# Shaping a minibinder against a fish interferon

A lysine projects from a helix of the target, an interferon from the fish group Euacanthomorphacea, and the backbone of a 92-residue helical minibinder gathers around it. Other basic side chains and an exposed loop lie nearby. Every structure and every verdict on binding here comes from computation, not from experiment.

Target sequence: MLNRIFFALLFVSLYSSGSSLNCRWMQDKFKEHNEQMLDLLDTMANNSTNATEDSEGENTVAFPHKLYSHASSASATDKLAFVVQILEETAALFEEDHSAAPWEDSTVDAFLIVLNRQADELSSCIGSHKKKNTKLHMYFKRLSGHILKKMGHSAEAWEMIRTEIEFHVMRAHQLASSPRTAN

Starting binder sequence: QKREERRKIMEEKMKKILQKAEELLKKGNYDEKALKKLLNKEFNKLREELDEEDDDDEDDDELLKEYEEFEKEFDELKDQAEELRKKYKKKQ

Structure prediction before any mutation:
């Protein structure tokens, strides 16, 4: 009789942990998706060996370190919302013409599938709490305007975008892996 | 009020950037790449300062419009600096 009460309490404890595991399981799946995205971005770079590289490219759009710093001190929900926006803005950027890039279509498609899946899964975890960061949106507008449009959506422009997005994927993983400490 | 103060600060800083561009030209450096590099570095400093501002209580559509206006003004300043570069190069 007492052992049944003990096992019932243990079972309830496991169910409670299982409930919190839905978001924790998503964090583990986020790591897997992040690794997949990095591998796909690296595969895209290997196809650039036949492109004429211009090593004189200027860094006209600075990486938004301050926006990440602000996000790193935010709540877990706000951190994930920032990551979701990074992924969604990246997807929107790749709607621009990338036919000049020396990338296999299947590789780009796979990257965008993983990226959009991760954005959707993270959005589901945080619910409808999705506040648009205007400064982050302006940064992506600068990537579009000062790199892609200014350089005619060239292979060089897209390589600069690929490299920038690679850094965002790494930084977003760091931000999402910074779990809030306890309830 | 906050938008007016931000506007005033940004205008003053853009004037100082043009002064730095003119100082480069007065030293005899008429290289177009050097001028563009200076301007891009200074504009990125301004963008980073805007990123630091607390504007969570501002309307997103109005804020977006204001930041787009700043980007247009940065482009205009580039044109002004290039015109100065041409004048200094021609006078040598």
């Amino acid at each position: 009789m007492l052992n049944r009460i003990f096992f019932a309490l243990l079972f309830v404890s496991l169910y409670s942990s299982g409930s919190s595991l839905n978001c924790r399981w998503m964090q583990d799946k986020f790591k897997e998706h992040n690794e997949q995205m990095l591998d796909l971005l690296d595969t895209m770079a290997n196809n650039s060996t036949n492109a004429t590289e211009d090593s004189e490219g200027e860094n006209t759009v600075a990486f938004p370190h301050k926006l990440y710093s602000h996000a790193s001190s935010a709540s877990a929900t706000d951190k994930l919302a920032f990551v979701v926006q990074i992924l969604e803005e990246t997807a929107a950027l790749f709607e621009e013409d990338h036919s000049a890039a020396p990338w296999e279509d299947s590789t780009v498609d796979a990257f965008l599938i993983v990226l959009n899946r991760q954005a959707d899964e993270l959005s589901s975890c945080i619910g409808s709490h999705k506040k648009k960061n205007t400064k982050l949106h302006m940064y992506f507008k600068r990537l579009s305007g000062h790199i892609l449009k200014k350089m005619g959506h060239s292979a060089e422009a897209w390589e600069m975008i690929r490299t920038e997005i690679e850094f965002h994927v790494m930084r977003a993983h760091q931000l999402a892996s910074s779990p809030r400490t306890a309830n | 009020q906050k938008r007016e103060e931000r506007r005033k600060i940004m205008e003053e800083k853009m004037k100082k950037i043009l002064q730095k561009a003119e100082e480069l030209l007065k030293k005899g450096n008429y290289d177009e790449k050097a001028l563009k590099k200076l301007l891009n570095k200074e504009f990125n400093k301004l963008r980073e300062e805007l990123d630091e501002e607390d504007d969570d209580d501002e309307d997103d559509d109005e804020l977006l419009k204001e930041y787009e206006e700043f980007e247009k003004e940065f482009d205009e300043l580039k044109d002004q600096a290039e015109e100065l570069r041409k004048k200094y190069k021609k006078k040598q």

That lysine is the target's Lys135. The binder approaches the site with its second and third helices and the acidic loop between them. All mutations are in the binder, and each trial is made on, and compared with, the running best, which is initially the starting design.

## Trial 1: p.Glu52Leu and p.Asp56Glu

Binder Glu52, in helix 2, lies against target Lys66 and forms a salt bridge with it, while Asp56, in the loop, grazes target Lys131. With both changed, predicted binding is weaker, and the pair is dropped. Leu52 still touches Lys66 but cannot pair with its charge, and Glu56 has no lasting contact. Binder Glu48 takes up a salt bridge to Lys66, apparently without making up the loss.

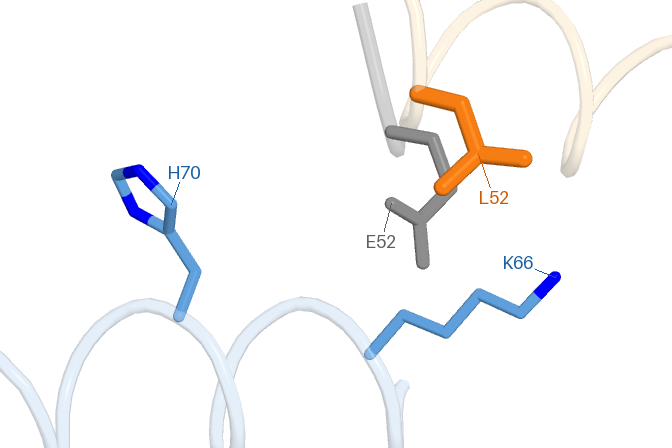
Close-up of p.Glu52Leu with target Lys66 and His70, showing the old side chain in gray, the new one in orange and target residues in blue. In every panel, a dashed line is a polar contact in that particular model; the discussion ignores those that don't recur across predictions.

## Trial 2: p.Lys33Arg

Binder Lys33, in helix 2, has no regular contact with the target. Arginine leaves predicted binding essentially unchanged and is not kept. It only brushes the target's Asp54 and Glu56, probably too lightly for the opposite charges to matter.

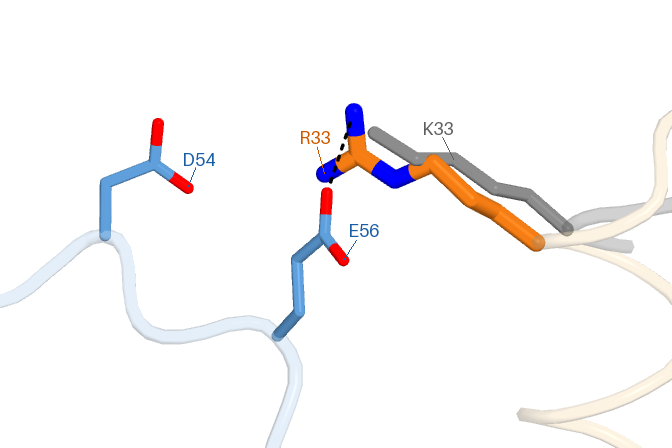
The p.Lys33Arg site with target Asp54 and Glu56.

## Trial 3: p.Arg47Trp and p.Glu52Leu

Binder Arg47, in helix 2, rests against target Arg142 despite their shared charge, and Glu52 pairs with target Lys66. The double mutation weakens predicted binding and is discarded. No reliable bound arrangement emerges, so the cause could be tryptophan's bulk, the missing acid at 52, or both.

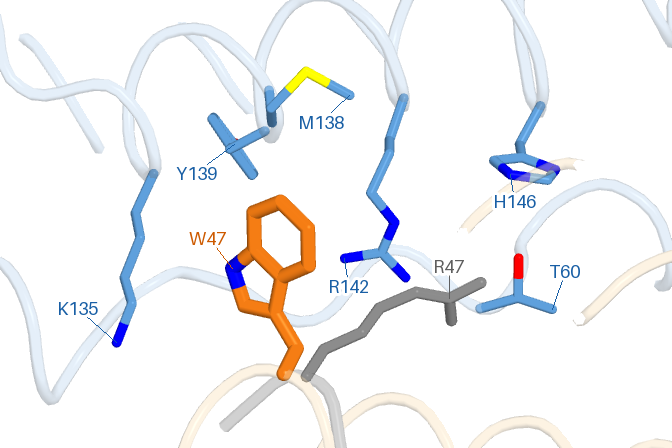
The p.Arg47Trp site amid target Thr60, Lys135, Met138, Tyr139, Arg142 and His146.

## Trial 4: p.Asn44Tyr

Binder Asn44, in helix 2, sits against Ala62 in the target's loop. Predicted binding is much weaker with tyrosine, so asparagine stays. The variant cannot be placed on the target with confidence. A plausible reading is that the aromatic ring is too large for such a close approach.

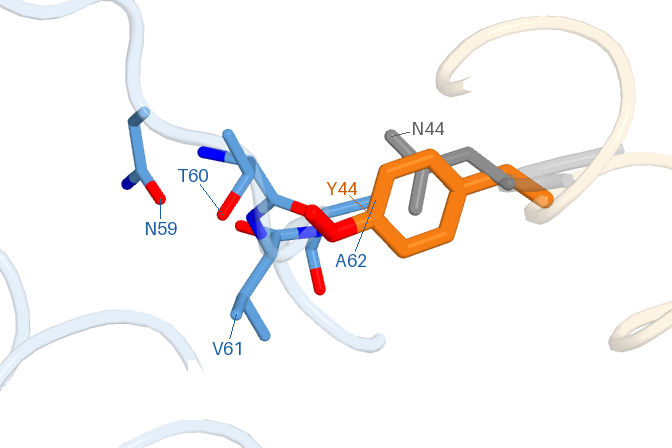
The p.Asn44Tyr site beside target Asn59, Thr60, Val61 and Ala62.

## Trial 5: p.Glu52Asp and p.Asp56Glu

Binder Glu52, the partner of target Lys66, is shortened by one carbon, and Asp56, at the fringe of target Lys131, is lengthened by one. Predicted binding is stronger, and this design becomes the running best. Asp52 keeps the packing and salt bridge with Lys66 and adds a hydrogen bond to target His70. Glu56 still only grazes Lys131, and binder Leu64 loses touch with target His137. The shorter acid may fit better between Lys66 and His70, although the two mutations are not tested separately.

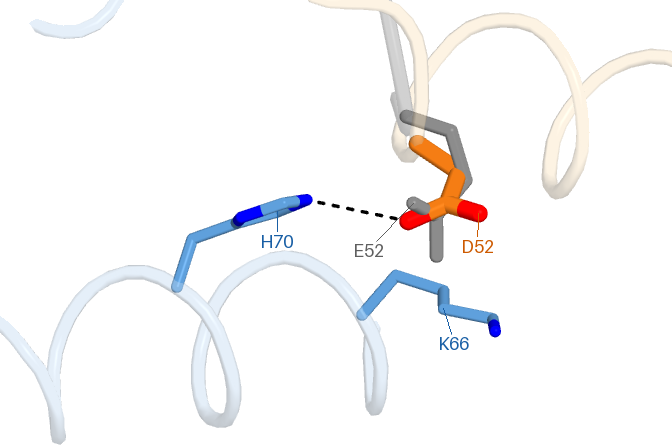
Close-up of p.Glu52Asp with target Lys66 and His70.

## Trial 6: p.Leu64Lys

Binder Leu64, in helix 3, lies against target Thr134 and Met138. Lysine strengthens predicted binding and is carried forward. It retains the Met138 contact, presumably through its hydrocarbon stem, though its charge comes near target Lys141. Elsewhere, binder Asp60 gains a hydrogen bond to Thr134, and binder Leu63 now touches target Lys135. A small resettling of the helix may outweigh the repulsion.

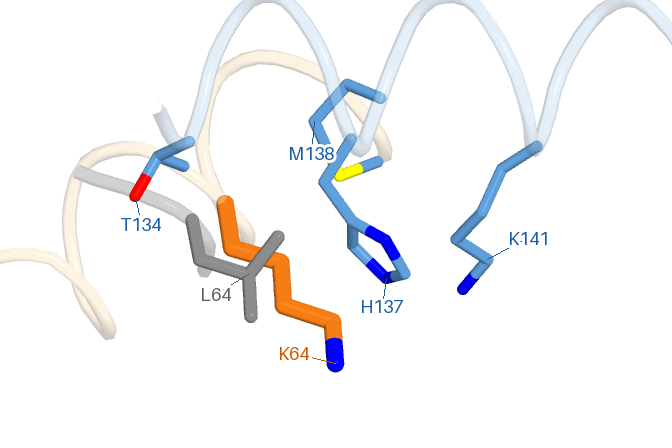
The p.Leu64Lys site with target Thr134, His137, Met138 and Lys141.

## Trial 7: p.Glu48Ile and p.Glu71Lys

Binder Glu48, in helix 2, leans on target Lys66. Glu71, in helix 3, packs and forms a salt bridge with target Arg142, and hydrogen-bonds to target His146. Together the mutations make predicted binding far weaker, and neither is kept. The model finds no dependable placement. Lysine facing Arg142 would turn attraction into repulsion, but isoleucine may also contribute.

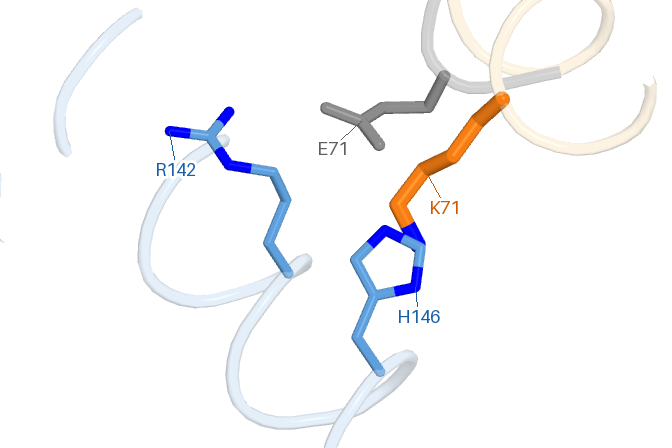
The p.Glu71Lys variant, laid onto the earlier design's pose, with target Arg142 and His146.

## Trial 8: p.Glu71Gly

Here binder Glu71 alone is changed, removing the side chain that meets target Arg142 and His146. Predicted binding weakens sharply, and the running best stands. The bound position becomes uncertain. Glycine lacks the charge and also tends to destabilize helices, so either effect could be responsible.

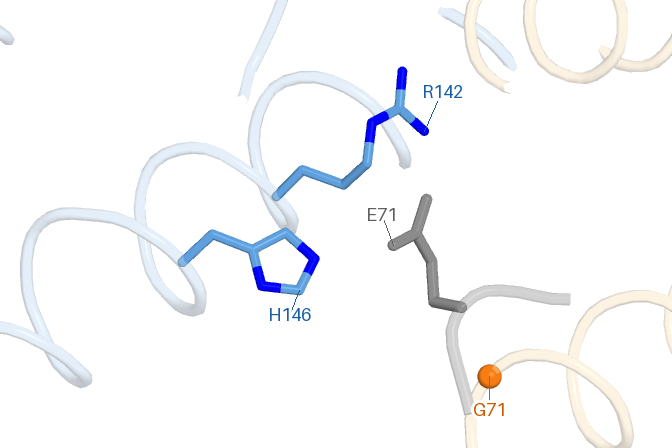
The p.Glu71Gly variant, superposed on the earlier design's pose, with target Arg142 and His146.

## Trial 9: p.Glu71Met

Methionine offers a similar reach to binder Glu71, but no charge for target Arg142. The result is much weaker predicted binding, so glutamate remains. Again there is no trustworthy complex. Because methionine suits helices well, the missing carboxylate becomes the likelier explanation.

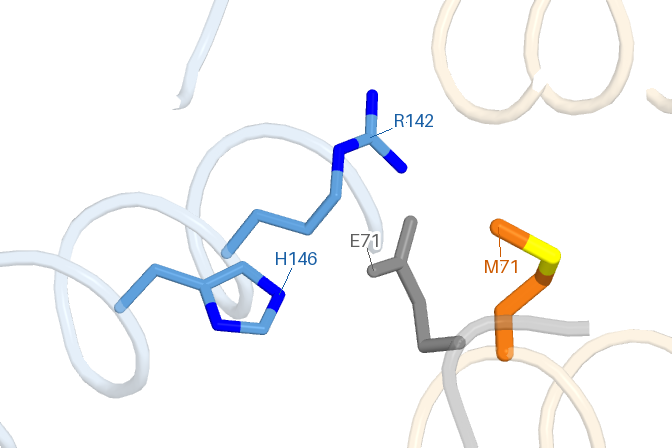
The p.Glu71Met variant, overlaid on the earlier design's pose, near target Arg142 and His146.

## Trial 10: p.Asn40Tyr

Binder Asn40, in helix 2, makes only glancing contact with target Gly57 and Thr60. With tyrosine, predicted binding is far weaker, and the mutation is set aside. The model cannot settle on a bound arrangement. As at position 44, one helical turn away, the ring may crowd the target's loop.

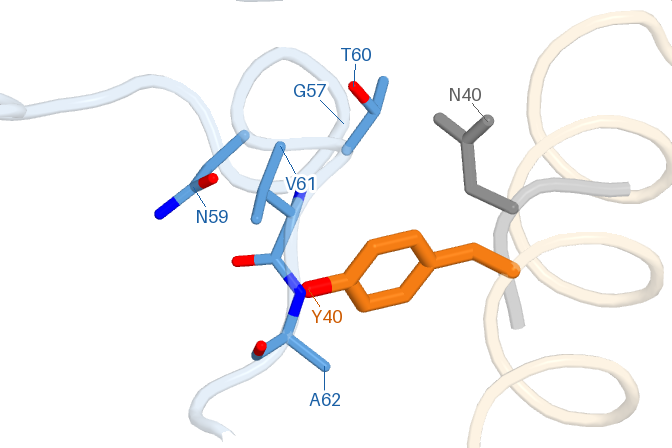
The p.Asn40Tyr variant, laid onto the earlier design's pose, with target Gly57 and Asn59 through Ala62.

## Trial 11: p.Asp52Glu and p.Glu56Asp

These mutations restore the starting residues at both positions. Binder Asp52 engages target Lys66 and His70, while Glu56 now has no persistent contact. Predicted binding becomes much weaker, so Asp52 and Glu56 are retained. Glu52 still packs and pairs with Lys66, but its hydrogen bond to His70 involves backbone, and Asp56 has no steady partner. The result agrees with trial 5, though so modest a change in contacts does not explain its size.

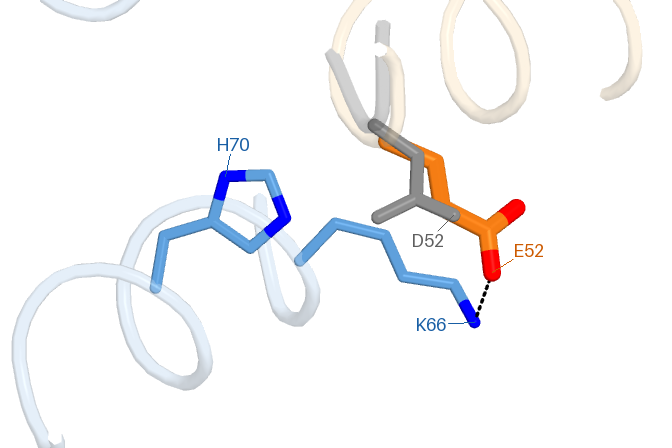
Close-up of p.Asp52Glu with target Lys66 and His70.

## Trial 12: p.Glu71Leu

A branched hydrophobic residue replaces binder Glu71, the partner of target Arg142 and His146. Far weaker predicted binding follows, with no convincing placement, and leucine is dropped. Glycine, methionine and leucine differ in shape but all lack negative charge, which suggests that the acid is what counts.

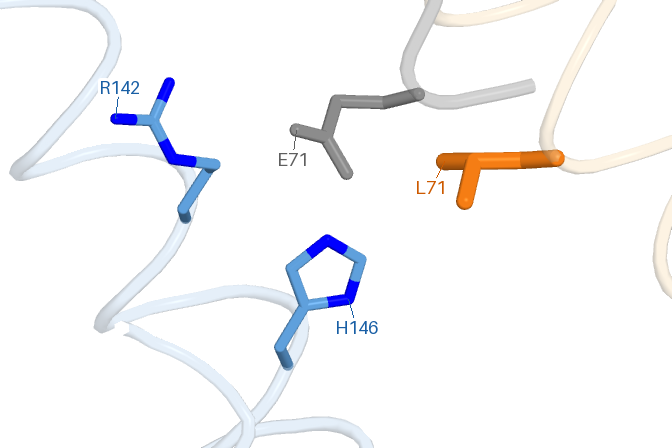
The p.Glu71Leu variant, superposed on the earlier design's pose, with target Arg142 and His146.

## Trial 13: p.Leu50Ala and p.Lys64Pro

Binder Leu50, in helix 2, hydrogen-bonds through its backbone to target Lys135, and Lys64 rests on target Met138 near Lys141. Predicted binding is much weaker for the pair, which is discarded. No reliable complex is available to inspect. Alanine could preserve a backbone bond, whereas proline may distort helix 3, but this trial cannot separate their effects.

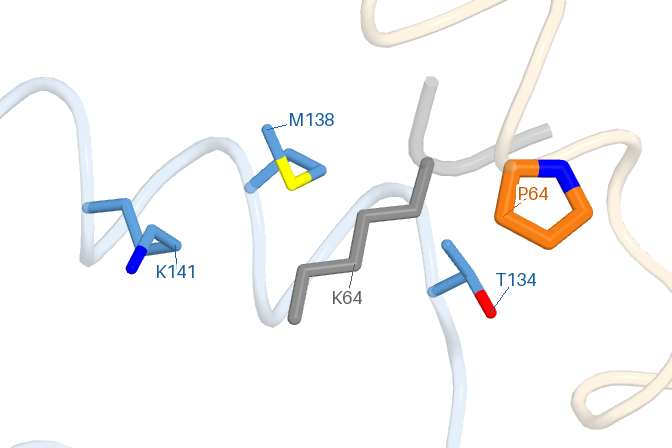
The p.Lys64Pro site with target Thr134, Met138 and Lys141.

## Trial 14: p.Phe43Arg

Binder Phe43, in helix 2, makes no sustained contact with the target. Arginine gives stronger predicted binding and joins the running best. It just reaches target His146, while binder Glu71 loses its hydrogen bond to that histidine. These contacts do not account for the gain.

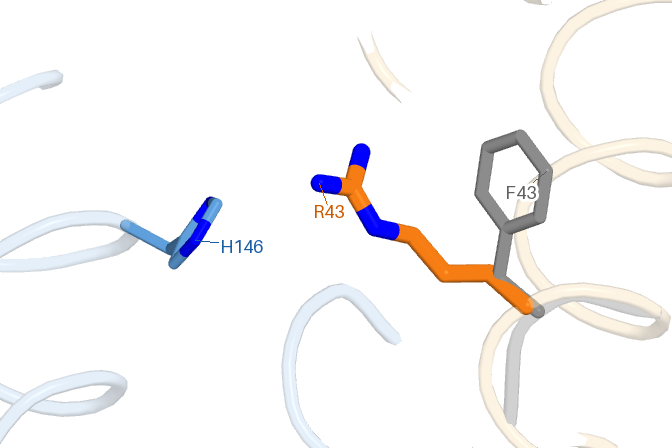
Close-up of p.Phe43Arg with target His146.

## Trial 15: p.Asp55Thr

Binder Asp55, in the loop, forms a salt bridge with target Lys135. Predicted binding holds about level with threonine, and aspartate stays. Thr55 lies against the lysine and hydrogen-bonds to it, which appears to be a fair exchange for the ion pair.

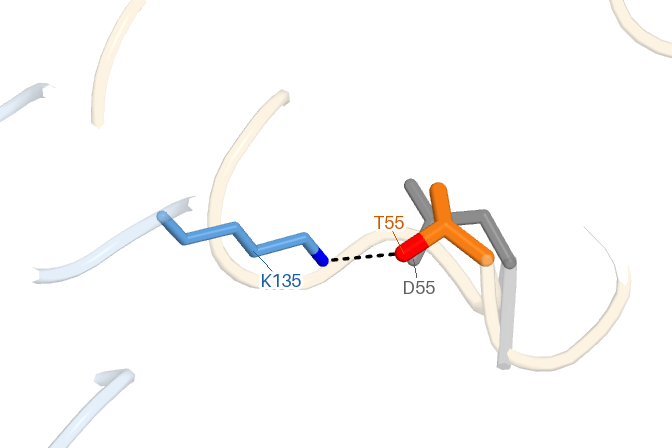
Close-up of p.Asp55Thr with target Lys135.

## Trial 16: p.Lys37Val

Binder Lys37, in helix 2, skims target Gly57. Valine makes no appreciable difference to predicted binding and is not adopted. The faint contact disappears, suggesting that it contributes little.

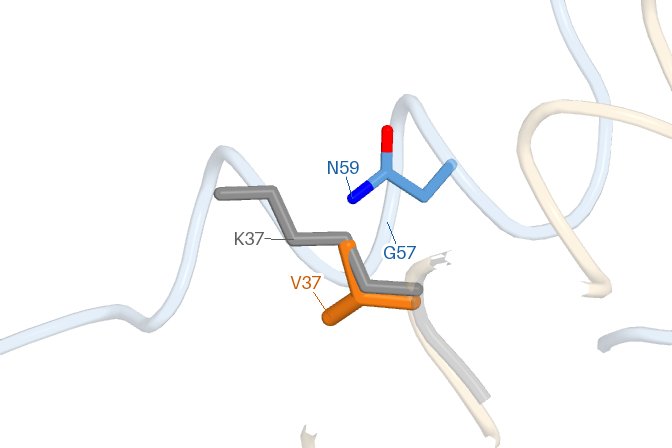
The p.Lys37Val site near target Gly57 and Asn59.

## Trial 17: p.Gln80Lys

Binder Gln80, in helix 3, has no regular partner on the target. Predicted binding stays much the same, as does the running best. Lysine finds no partner either, so the added charge is probably too distant to matter.

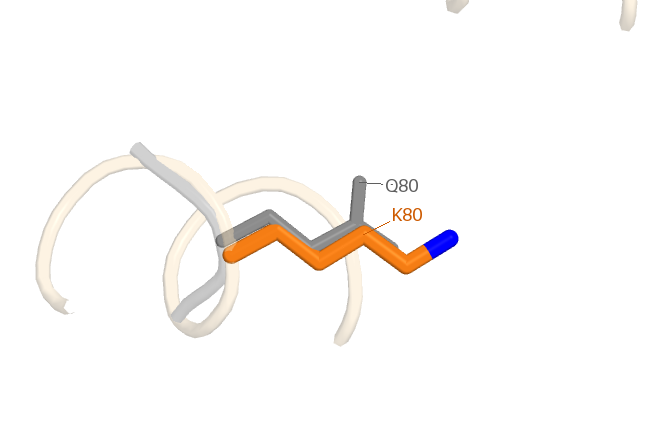
The p.Gln80Lys site, with no target residue close enough to be drawn.

## Trial 18: p.Ile17Val and p.Asp55Thr

Binder Ile17, in helix 1, does not engage the target, whereas Asp55 pairs with target Lys135. The combination leaves predicted binding about where it was and is not carried forward. Val17 has no steady contact, and Thr55 again trades the salt bridge for packing and a hydrogen bond, consistent with trial 15.

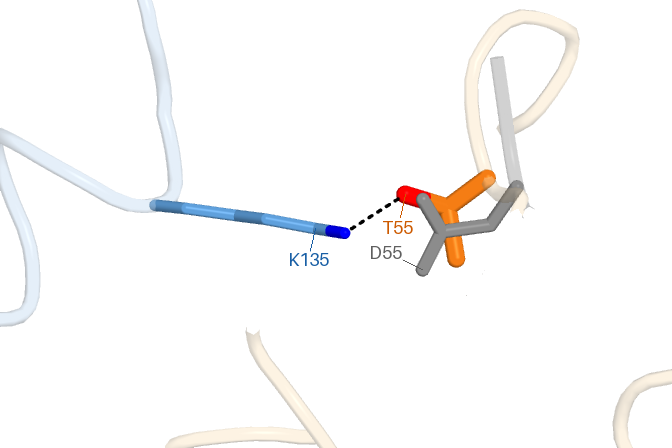
The p.Asp55Thr site with target Lys135.

## The final design

The overall best is the design from trial 14, carrying p.Phe43Arg, p.Glu52Asp, p.Asp56Glu and p.Leu64Lys. Its predicted binding is far stronger than that of the starting design, and its interface is modelled with confidence.

Final binder sequence: QKREERRKIMEEKMKKILQKAEELLKKGNYDEKALKKLLNKERNKLREELDDEDDEDEDDDELKKEYEEFEKEFDELKDQAEELRKKYKKKQ

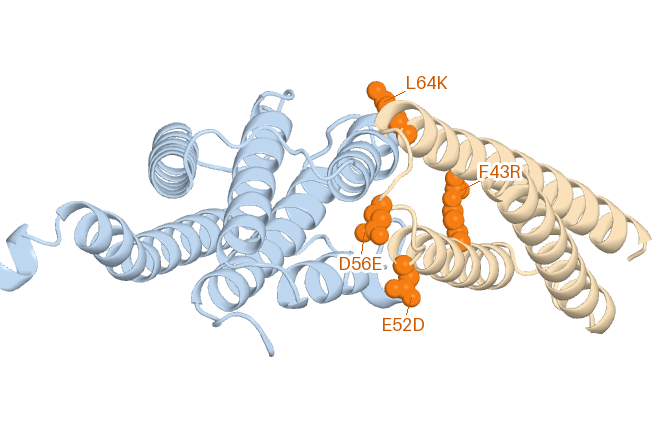
The whole final complex, with the target in pale blue, the binder in pale orange and the side chains that differ from the start as orange spheres.

## What this target wants from a binder

The predictions favor acidic and polar groups placed to meet a basic surface. Target Lys135 is held by backbone hydrogen bonds from binder Leu50, Asp51 and Glu53, together with the side chain at 55, where aspartate and threonine serve about equally. Target Lys66 and His70 are best met by Asp52, tested only alongside Glu56. Binder Glu48 also rests on Lys66, and Asp51 on target Leu67.

Along helix 3, binder Asp60 hydrogen-bonds to target Thr134, and Leu63, Lys64, Tyr67 and Glu68 cover the patch formed by target Thr134, Lys135 and Met138, with Glu68 also pairing with target Lys141. Lysine is preferred to leucine at 64. Glutamate is favored at 71 over every replacement tried, although those trials precede p.Phe43Arg and Glu71 is not among the final model's main contacts.

Beside the target's loop, the predictions favor asparagine over tyrosine at binder positions 40 and 44. In the final model, Asn44 hydrogen-bonds to the backbone of target Asn59 and Ala62, and binder Arg47 to that of target Thr60. Arginine is favored over phenylalanine at 43 for reasons that remain unclear, while the changes tried at 17, 33, 37 and 80 matter little.

The predictions chiefly argue against bulky rings beside that loop and against removing the acid at 71. Leucine at 52, tryptophan at 47 and proline at 64 also warrant caution, though each appears only in combination with another mutation.